Interviewer: The target is the bacterial addiction module toxin RelE: MESTFDNSEKESFKYEYVELENGNIPFIKFLDSLSIIEKAEIIAAIDELLNWLNKNEIPPQNISKHLMNGIFELRVKHFNRITRSFYFYSIGKIIIFTHGFIKKTNKIDRKEIEKAIRYKNIYLKRIHNEN

The starting design is a 90-residue minibinder: MSEEEKKAQKEFLEFMRKLIEQLREDLKDVPDDEKEETVERYVNRFVHFVGMFYAENPELFDEEFLKELLPLYLELKSLADEFEDDDDEQ

In silico complex, binder last:
């Protein structure tokens, strides 16, 4: 157990959500569509992911995996189904969740990845405009 | 750029080089049918570490740093391509 890039003065990783121009927050709408238990399981999984990052470690690939273009997935097994939540790293020691969905098949979710990229670009444009 | 910032860049790059070295050592011991997954795991780790370093130290991603980082990524990607499914190759 070794952290070669740990800077003890740095704050802990946090998470945020993409907010669209109309004020909608897709990840929140996704969480609200799930049962209370499933929502809690996703929140716990996010906290666990942040724990790995704060130790300068990477969780197992079956929990979190890079997909493409800086989009990563967080995979959560629930009692009956699997959810996937997409996120990216952002300046300020933050990961930003774009949206989530229920995994129905084993096929590659190209449309969901394209959506995440669009949402990432919306977030980046918003950050640029706040300057 | 300060000497402390240049040191951080060098330490990160050396850490990433050692990650690739460890992959090459691991590949010596795994069966051929497990090599693709092994490389994928290291690609995942590599990209995660870059993302984490960027989120924490965006100012360190200058042109000279990127010139040193990109070849490491390309080496890793070349290994990934080598062990992908080559059923079409004769």
């Amino acid at each position: 157990m070794e952290s070669t890039f740990d800077n003890s003065e740095k704050e802990s990783f946090k998470y945020e959500y993409v907010e669209l121009e109309n004020g909608n927050i897709p990840f929140i709408k996704f969480l609200d569509s799930l049962s209370i238990i499933e929502k809690a399981e996703i929140i716990a999984a996010i906290d666990e992911l942040l724990n790995w990052l704060n130790k300068n470690e990477i969780p197992p690939q079956n929990i979190s995996k890079h997909l493409m273009n800086g989009i990563f997935e967080l995979r959560v097994k629930h009692f009956n189904r699997i959810t996937r939540s997409f996120y990216f790293y952002s300046i300020g020691k933050i990961i930003i969740f774009t949206h989530g969905f229920i995994k129905k098949t084993n096929k590659i979710d190209r449309k969901e990845i394209e959506k995440a990229i669009r949402y990432k670009n919306i977030y980046l444009k918003r950050i640029h405009n706040e300057n | 750029m300060s000497e402390e910032e240049k040191k951080a860049q060098k330490e990160f790059l050396e850490f990433m080089r050692k990650l690739i070295e460890q992959l090459r050592e691991d590949l010596k011991d795994v069966p051929d049918d497990e090599k693709e997954e092994t490389v994928e795991r290291y690609v995942n780790r590599f990209v995660h570490f870059v993302g984490m370093f960027y989120a924490e130290n965006p100012e360190l991603f200058d042109e000279e740093f990127l010139k040193e980082l990109l070849p490491l990524y390309l080496e890793l990607k070349s290994l990934a391509d080598e062990f992908e499914d080559d059923d079409d190759e004769q």

Where do they meet?

Designer: The binder's second helix lies across target strands and loops. The target offers nonpolar surface at F13, L53, I58, F72, Y89 and I91, with polar groups at Q61, K65, H66 and K93. All the structures and binding outcomes we discuss are computed, and none is measured.

Interviewer: The first candidate changes the binder's E to F at position 11, E to Y at position 40 and M to W at position 52. What happens?

Designer: It is predicted to impair binding severely. Binder M52 normally nestles among target F13, L53, N56 and Y89, whereas E40 only grazes the target and E11, in the first helix, has no lasting contact. Tryptophan may be too bulky to replace flexible methionine, but the candidate cannot be placed reliably, so that is an inference.

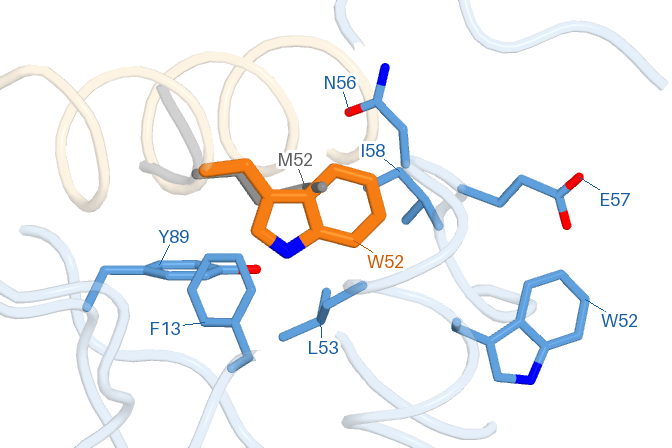
M to W at position 52, overlaid on the earlier pose, with the old side chain gray, the new one orange and target residues including F13, L53 and Y89 blue. Throughout, dashed lines are the polar contacts of just the one model drawn; the discussion ignores those that don't recur across predictions.

Interviewer: What about F to Y at position 49 with M to A at position 52?

Designer: The calculation strongly disfavors it, and no dependable complex emerges. Alanine would give up much of methionine's nonpolar contact, while tyrosine adds a hydroxyl where binder F49 meets the hydrophobic target I58. Either could be responsible.

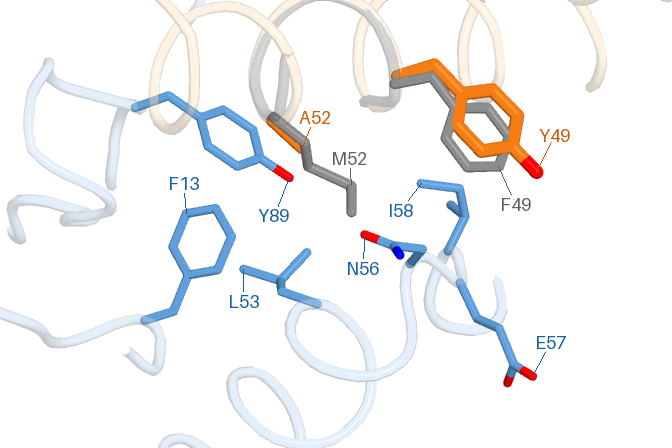
F to Y at position 49 and M to A at position 52, near target L53, I58 and Y89.

Interviewer: And A to E at position 8 with E to L at position 40?

Designer: Predicted binding is essentially unchanged, so neither is kept. Position 8, in the first helix, engages the target in neither form. Binder E40 brushes target Q61 and K65, and leucine brushes only Q61, so little contact is lost or gained.

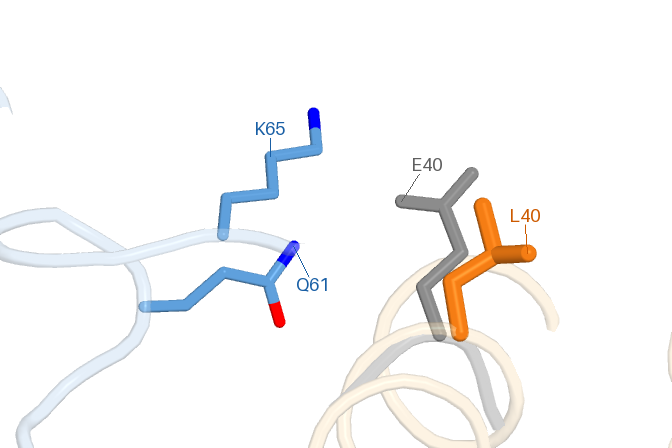
E to L at position 40, beside target Q61 and K65.

Interviewer: How does F to M at position 12 fare with H to W at position 48?

Designer: That pair is computed to be highly unfavorable. Binder H48 sits against target I58, F72 and Y89 and hydrogen-bonds to Y89. A larger ring probably cannot preserve that fit, though the new arrangement is uncertain. Binder F12 has no regular target partner, but replacing it could affect the fold.

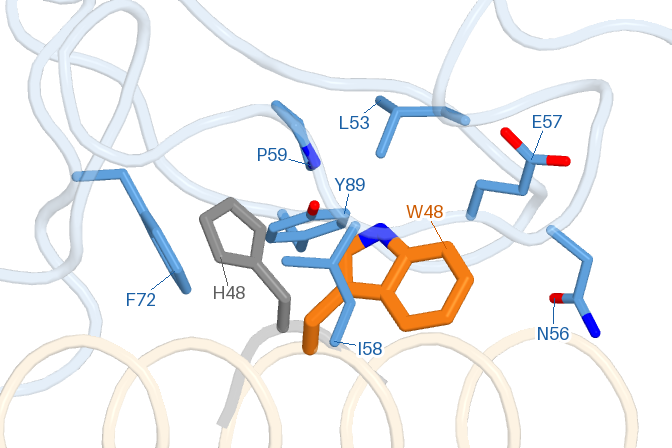
H to W at position 48, among target I58, F72 and Y89.

Interviewer: Suppose we take R to H at position 45 and A to I at position 55.

Designer: Binding is predicted to weaken sharply, leaving no trustworthy pose. Binder A55 tucks against target F13 and Y89 while its backbone hydrogen-bonds to the backbone of target G92 and K93. Branched isoleucine may obstruct that close approach. Binder R45 only skims target I58, but its mutation could contribute.

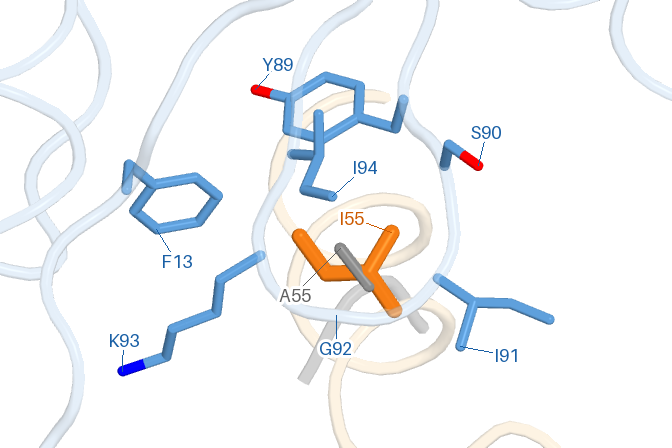
A to I at position 55, with target F13, Y89, G92 and K93.

Interviewer: What of A to V at position 55 and E to R at position 56?

Designer: This is heavily disfavored by the calculation, with the binder's placement unresolved. Valine branches next to the backbone and suits a helix less well than alanine. Arginine replaces binder E56, which forms a salt bridge with target K93, with a charge that could repel the lysine.

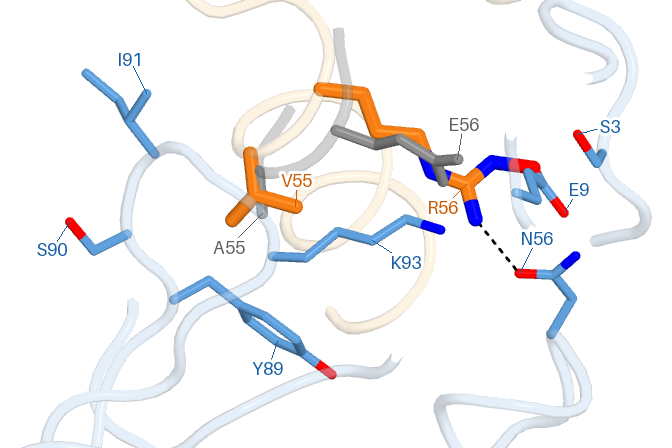
A to V at position 55 and E to R at position 56, near target Y89, I91 and K93.

Interviewer: Next is F to Y at position 15 with E to L at position 56.

Designer: These are predicted to impair binding greatly. Leucine cannot form the salt bridge to target K93. Binder F15 lies in the first helix without a steady target contact, so its new hydroxyl might act through the fold. Lacking a credible complex, I cannot separate the two.

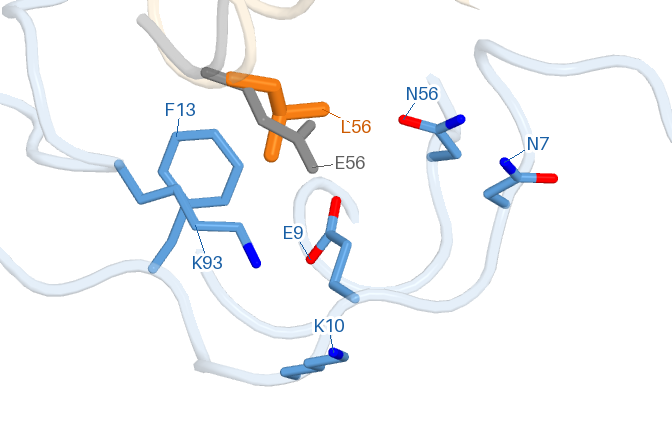
E to L at position 56, near target K10, F13 and K93.

Interviewer: And A to T at position 8, R to E at position 41 and M to R at position 52?

Designer: The combination is computed to be very unfavorable and has no convincing pose. Arginine would bring a charge into the largely nonpolar patch around target F13, L53 and Y89. That seems the likeliest cause, since binder R41 only just reaches target Q61 and binder A8 has no stable contact.

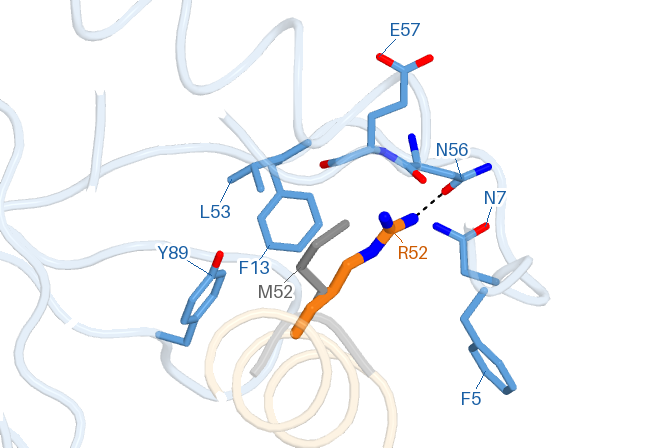
M to R at position 52, among target F13, L53, N56 and Y89.

Interviewer: What comes of E to W at position 56 and P to I at position 58?

Designer: They are predicted to weaken binding substantially. Tryptophan removes the charge paired with target K93. Binder P58, in the loop after the second helix, rests on target I91, and isoleucine might reshape that loop. The new geometry is too uncertain to tell.

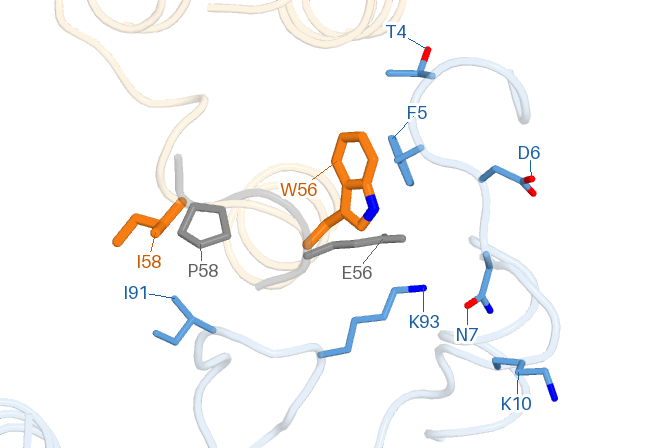
E to W at position 56 and P to I at position 58, near target K10, I91 and K93.

Interviewer: Consider E to Q at position 40, R to T at position 41 and P to L at position 58.

Designer: The calculation disfavors this by a wide margin and finds no reliable placement. Binder E40 and R41 touch the target only lightly, so I suspect that leucine fits poorly beside target I91 or alters the turn. No single mutation is isolated, though.

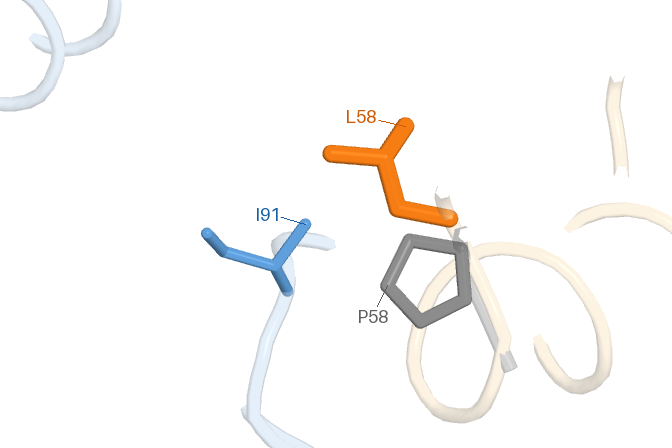
P to L at position 58, beside target I91.

Interviewer: How about F to M at position 15, Y to P at position 54 and N to L at position 57?

Designer: That is predicted to impair binding drastically, so the starting sequence remains the best design so far. Of these binder residues, only Y54 consistently meets the target, at I91. Proline removes its aromatic ring and lacks the backbone hydrogen that a helix uses. Distortion next to binder A55 is plausible, although there is no clear pose to inspect.

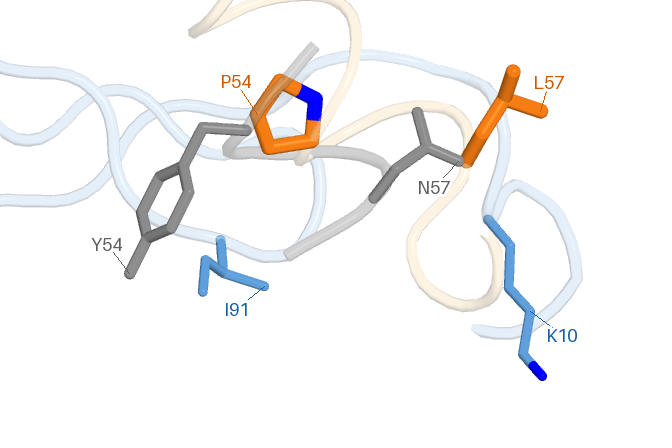
Y to P at position 54 and N to L at position 57, with target K10 and I91.

Interviewer: What about V to A at position 47 with L to N at position 70?

Designer: This is predicted to improve binding, and both mutations enter the best design so far. Alanine keeps valine's contacts with target H66 and F72, perhaps letting the helix settle more comfortably. Position 70, in the third helix, has no steady contact either way. The contacts do not really explain the gain: binder N44 loses its hydrogen bond to the target S64 backbone, and binder M52 loses touch with target N56.

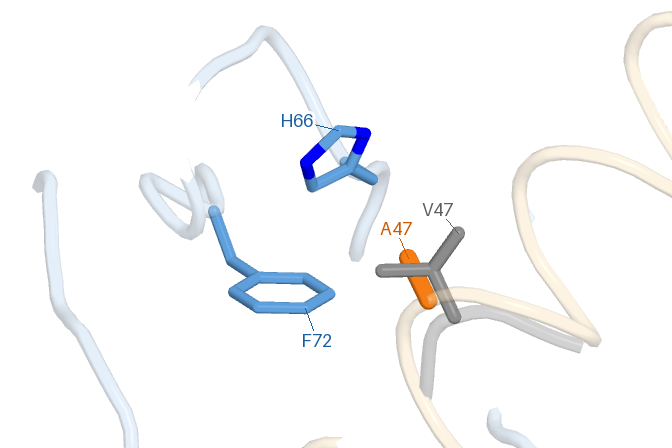
V to A at position 47, against target H66 and F72.

Interviewer: On that background, what do F to L at position 49 and D to S at position 88 do?

Designer: They are computed to be about neutral and are not carried forward. Leucine leans on target I58 as phenylalanine does, suggesting that this contact does not require an aromatic ring. Position 88, in the binder's tail, forms no persistent contact before or after.

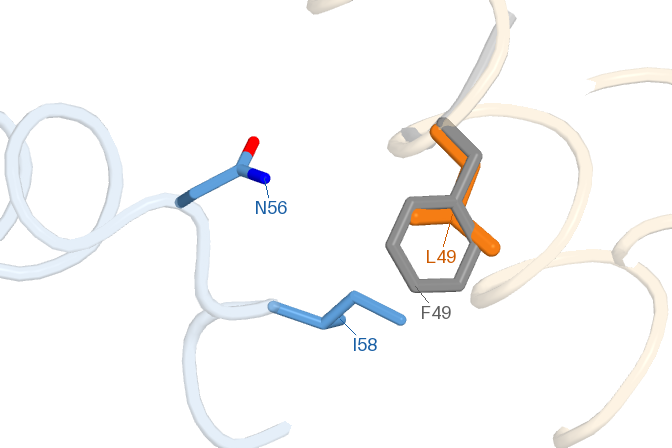
F to L at position 49, near target N56 and I58.

Interviewer: And R to E at position 41 with P to G at position 58?

Designer: The pair is favored by the calculation, and both are kept. Binder R41 by now hydrogen-bonds to target Q61 through its backbone, whereas glutamate uses its side chain, a good acceptor. Glycine gives up most contact with target I91, but binder Y54 gains contact with target S90. Glycine may permit a turn that isoleucine and leucine do not, though either mutation could supply the benefit.

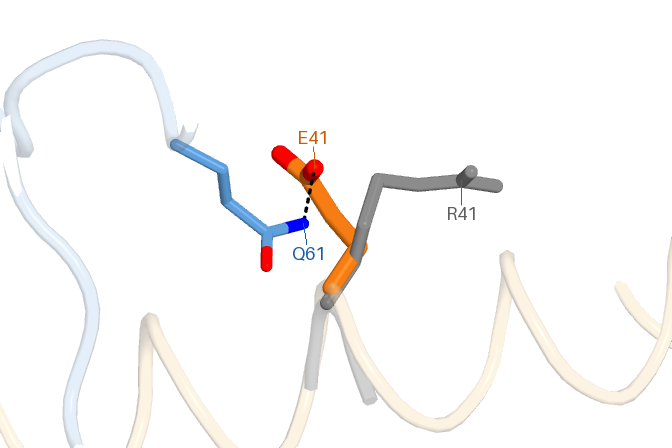
R to E at position 41, beside target Q61.

Interviewer: What happens with F to V at position 49 and A to M at position 55?

Designer: Binding is predicted to weaken, so both are dropped. Valine still meets target I58. Methionine keeps target F13 and Y89 and reaches K93 and I94, but the backbone hydrogen bond to K93 disappears while that to G92 survives. Binder N44 and H48 also gain hydrogen bonds to the target S64 backbone. The added contacts may not repay the lost backbone pairing or the smaller side chain at position 49.

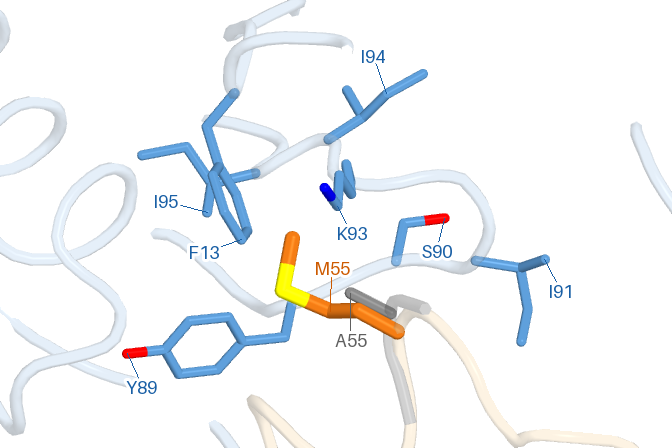
A to M at position 55, among target F13, Y89, K93 and I94.

Interviewer: How do E to D at position 40, V to S at position 43 and N to R at position 57 fare?

Designer: Together they are predicted to strengthen binding, and all are retained. Binder E40 has no steady contact at this stage, while aspartate forms a salt bridge with target K65, perhaps because the shorter chain positions its charge better. Binder M52 also regains target N56. Positions 43 and 57 have no lasting target contact in either form, but could help indirectly.

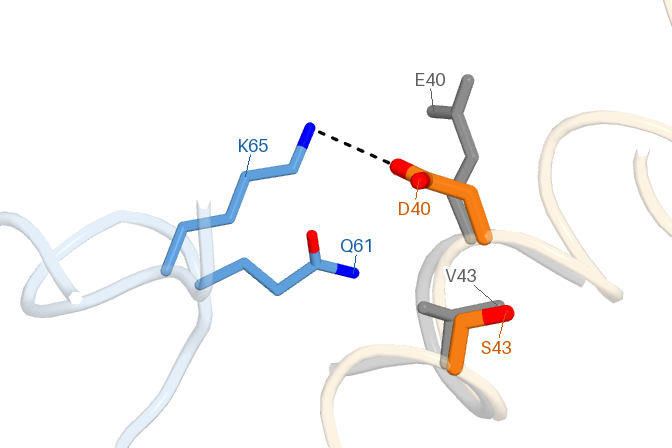
E to D at position 40 and V to S at position 43, near target Q61 and K65.

Interviewer: Which design is best overall?

Designer: That last candidate, which is predicted to bind far better than the start, with a confidently modelled interface. It carries D40, E41, S43, A47, R57, G58 and N70.

Its sequence is: MSEEEKKAQKEFLEFMRKLIEQLREDLKDVPDDEKEETVDEYSNRFAHFVGMFYAERGELFDEEFLKELNPLYLELKSLADEFEDDDDEQ

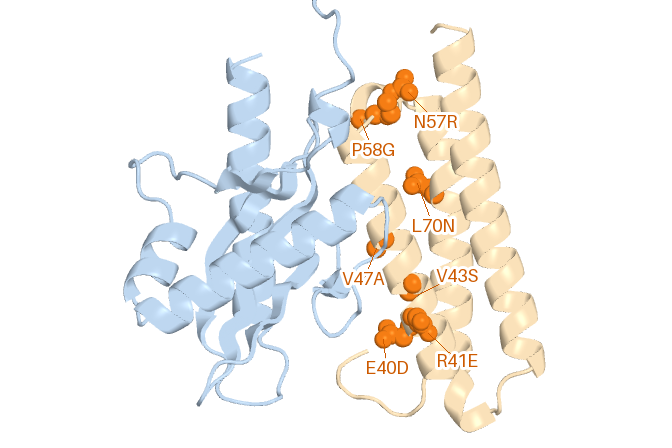
The whole final complex, with the target pale blue, the binder pale orange and side chains that differ from the start as orange spheres.

Interviewer: So what does this target want from a binder?

Designer: The predictions favor a helix with a closely fitted, mostly nonpolar face. That means a small A47 against target H66 and F72, phenylalanine or leucine at position 49 on target I58, and flexible M52 against target L53, N56 and Y89. Binder Y54 covers target S90 and I91, and a small A55 pairs its backbone with target G92 and K93.

They also favor well-placed polar groups: binder H48 hydrogen-bonding to target Y89, binder N44 to the target H66 backbone, and binder D40 pairing with target K65. Keeping binder E56 looks prudent, since every candidate replacing it is strongly disfavored, although its salt bridge is absent from the final interface.

The predictions disfavor candidates with tryptophan at position 48, a tiny, bulky or charged residue at 52, proline at 54, larger side chains at 55, or leucine or isoleucine at 58. Because the mutations come in groups, each of these single-position preferences remains an inference.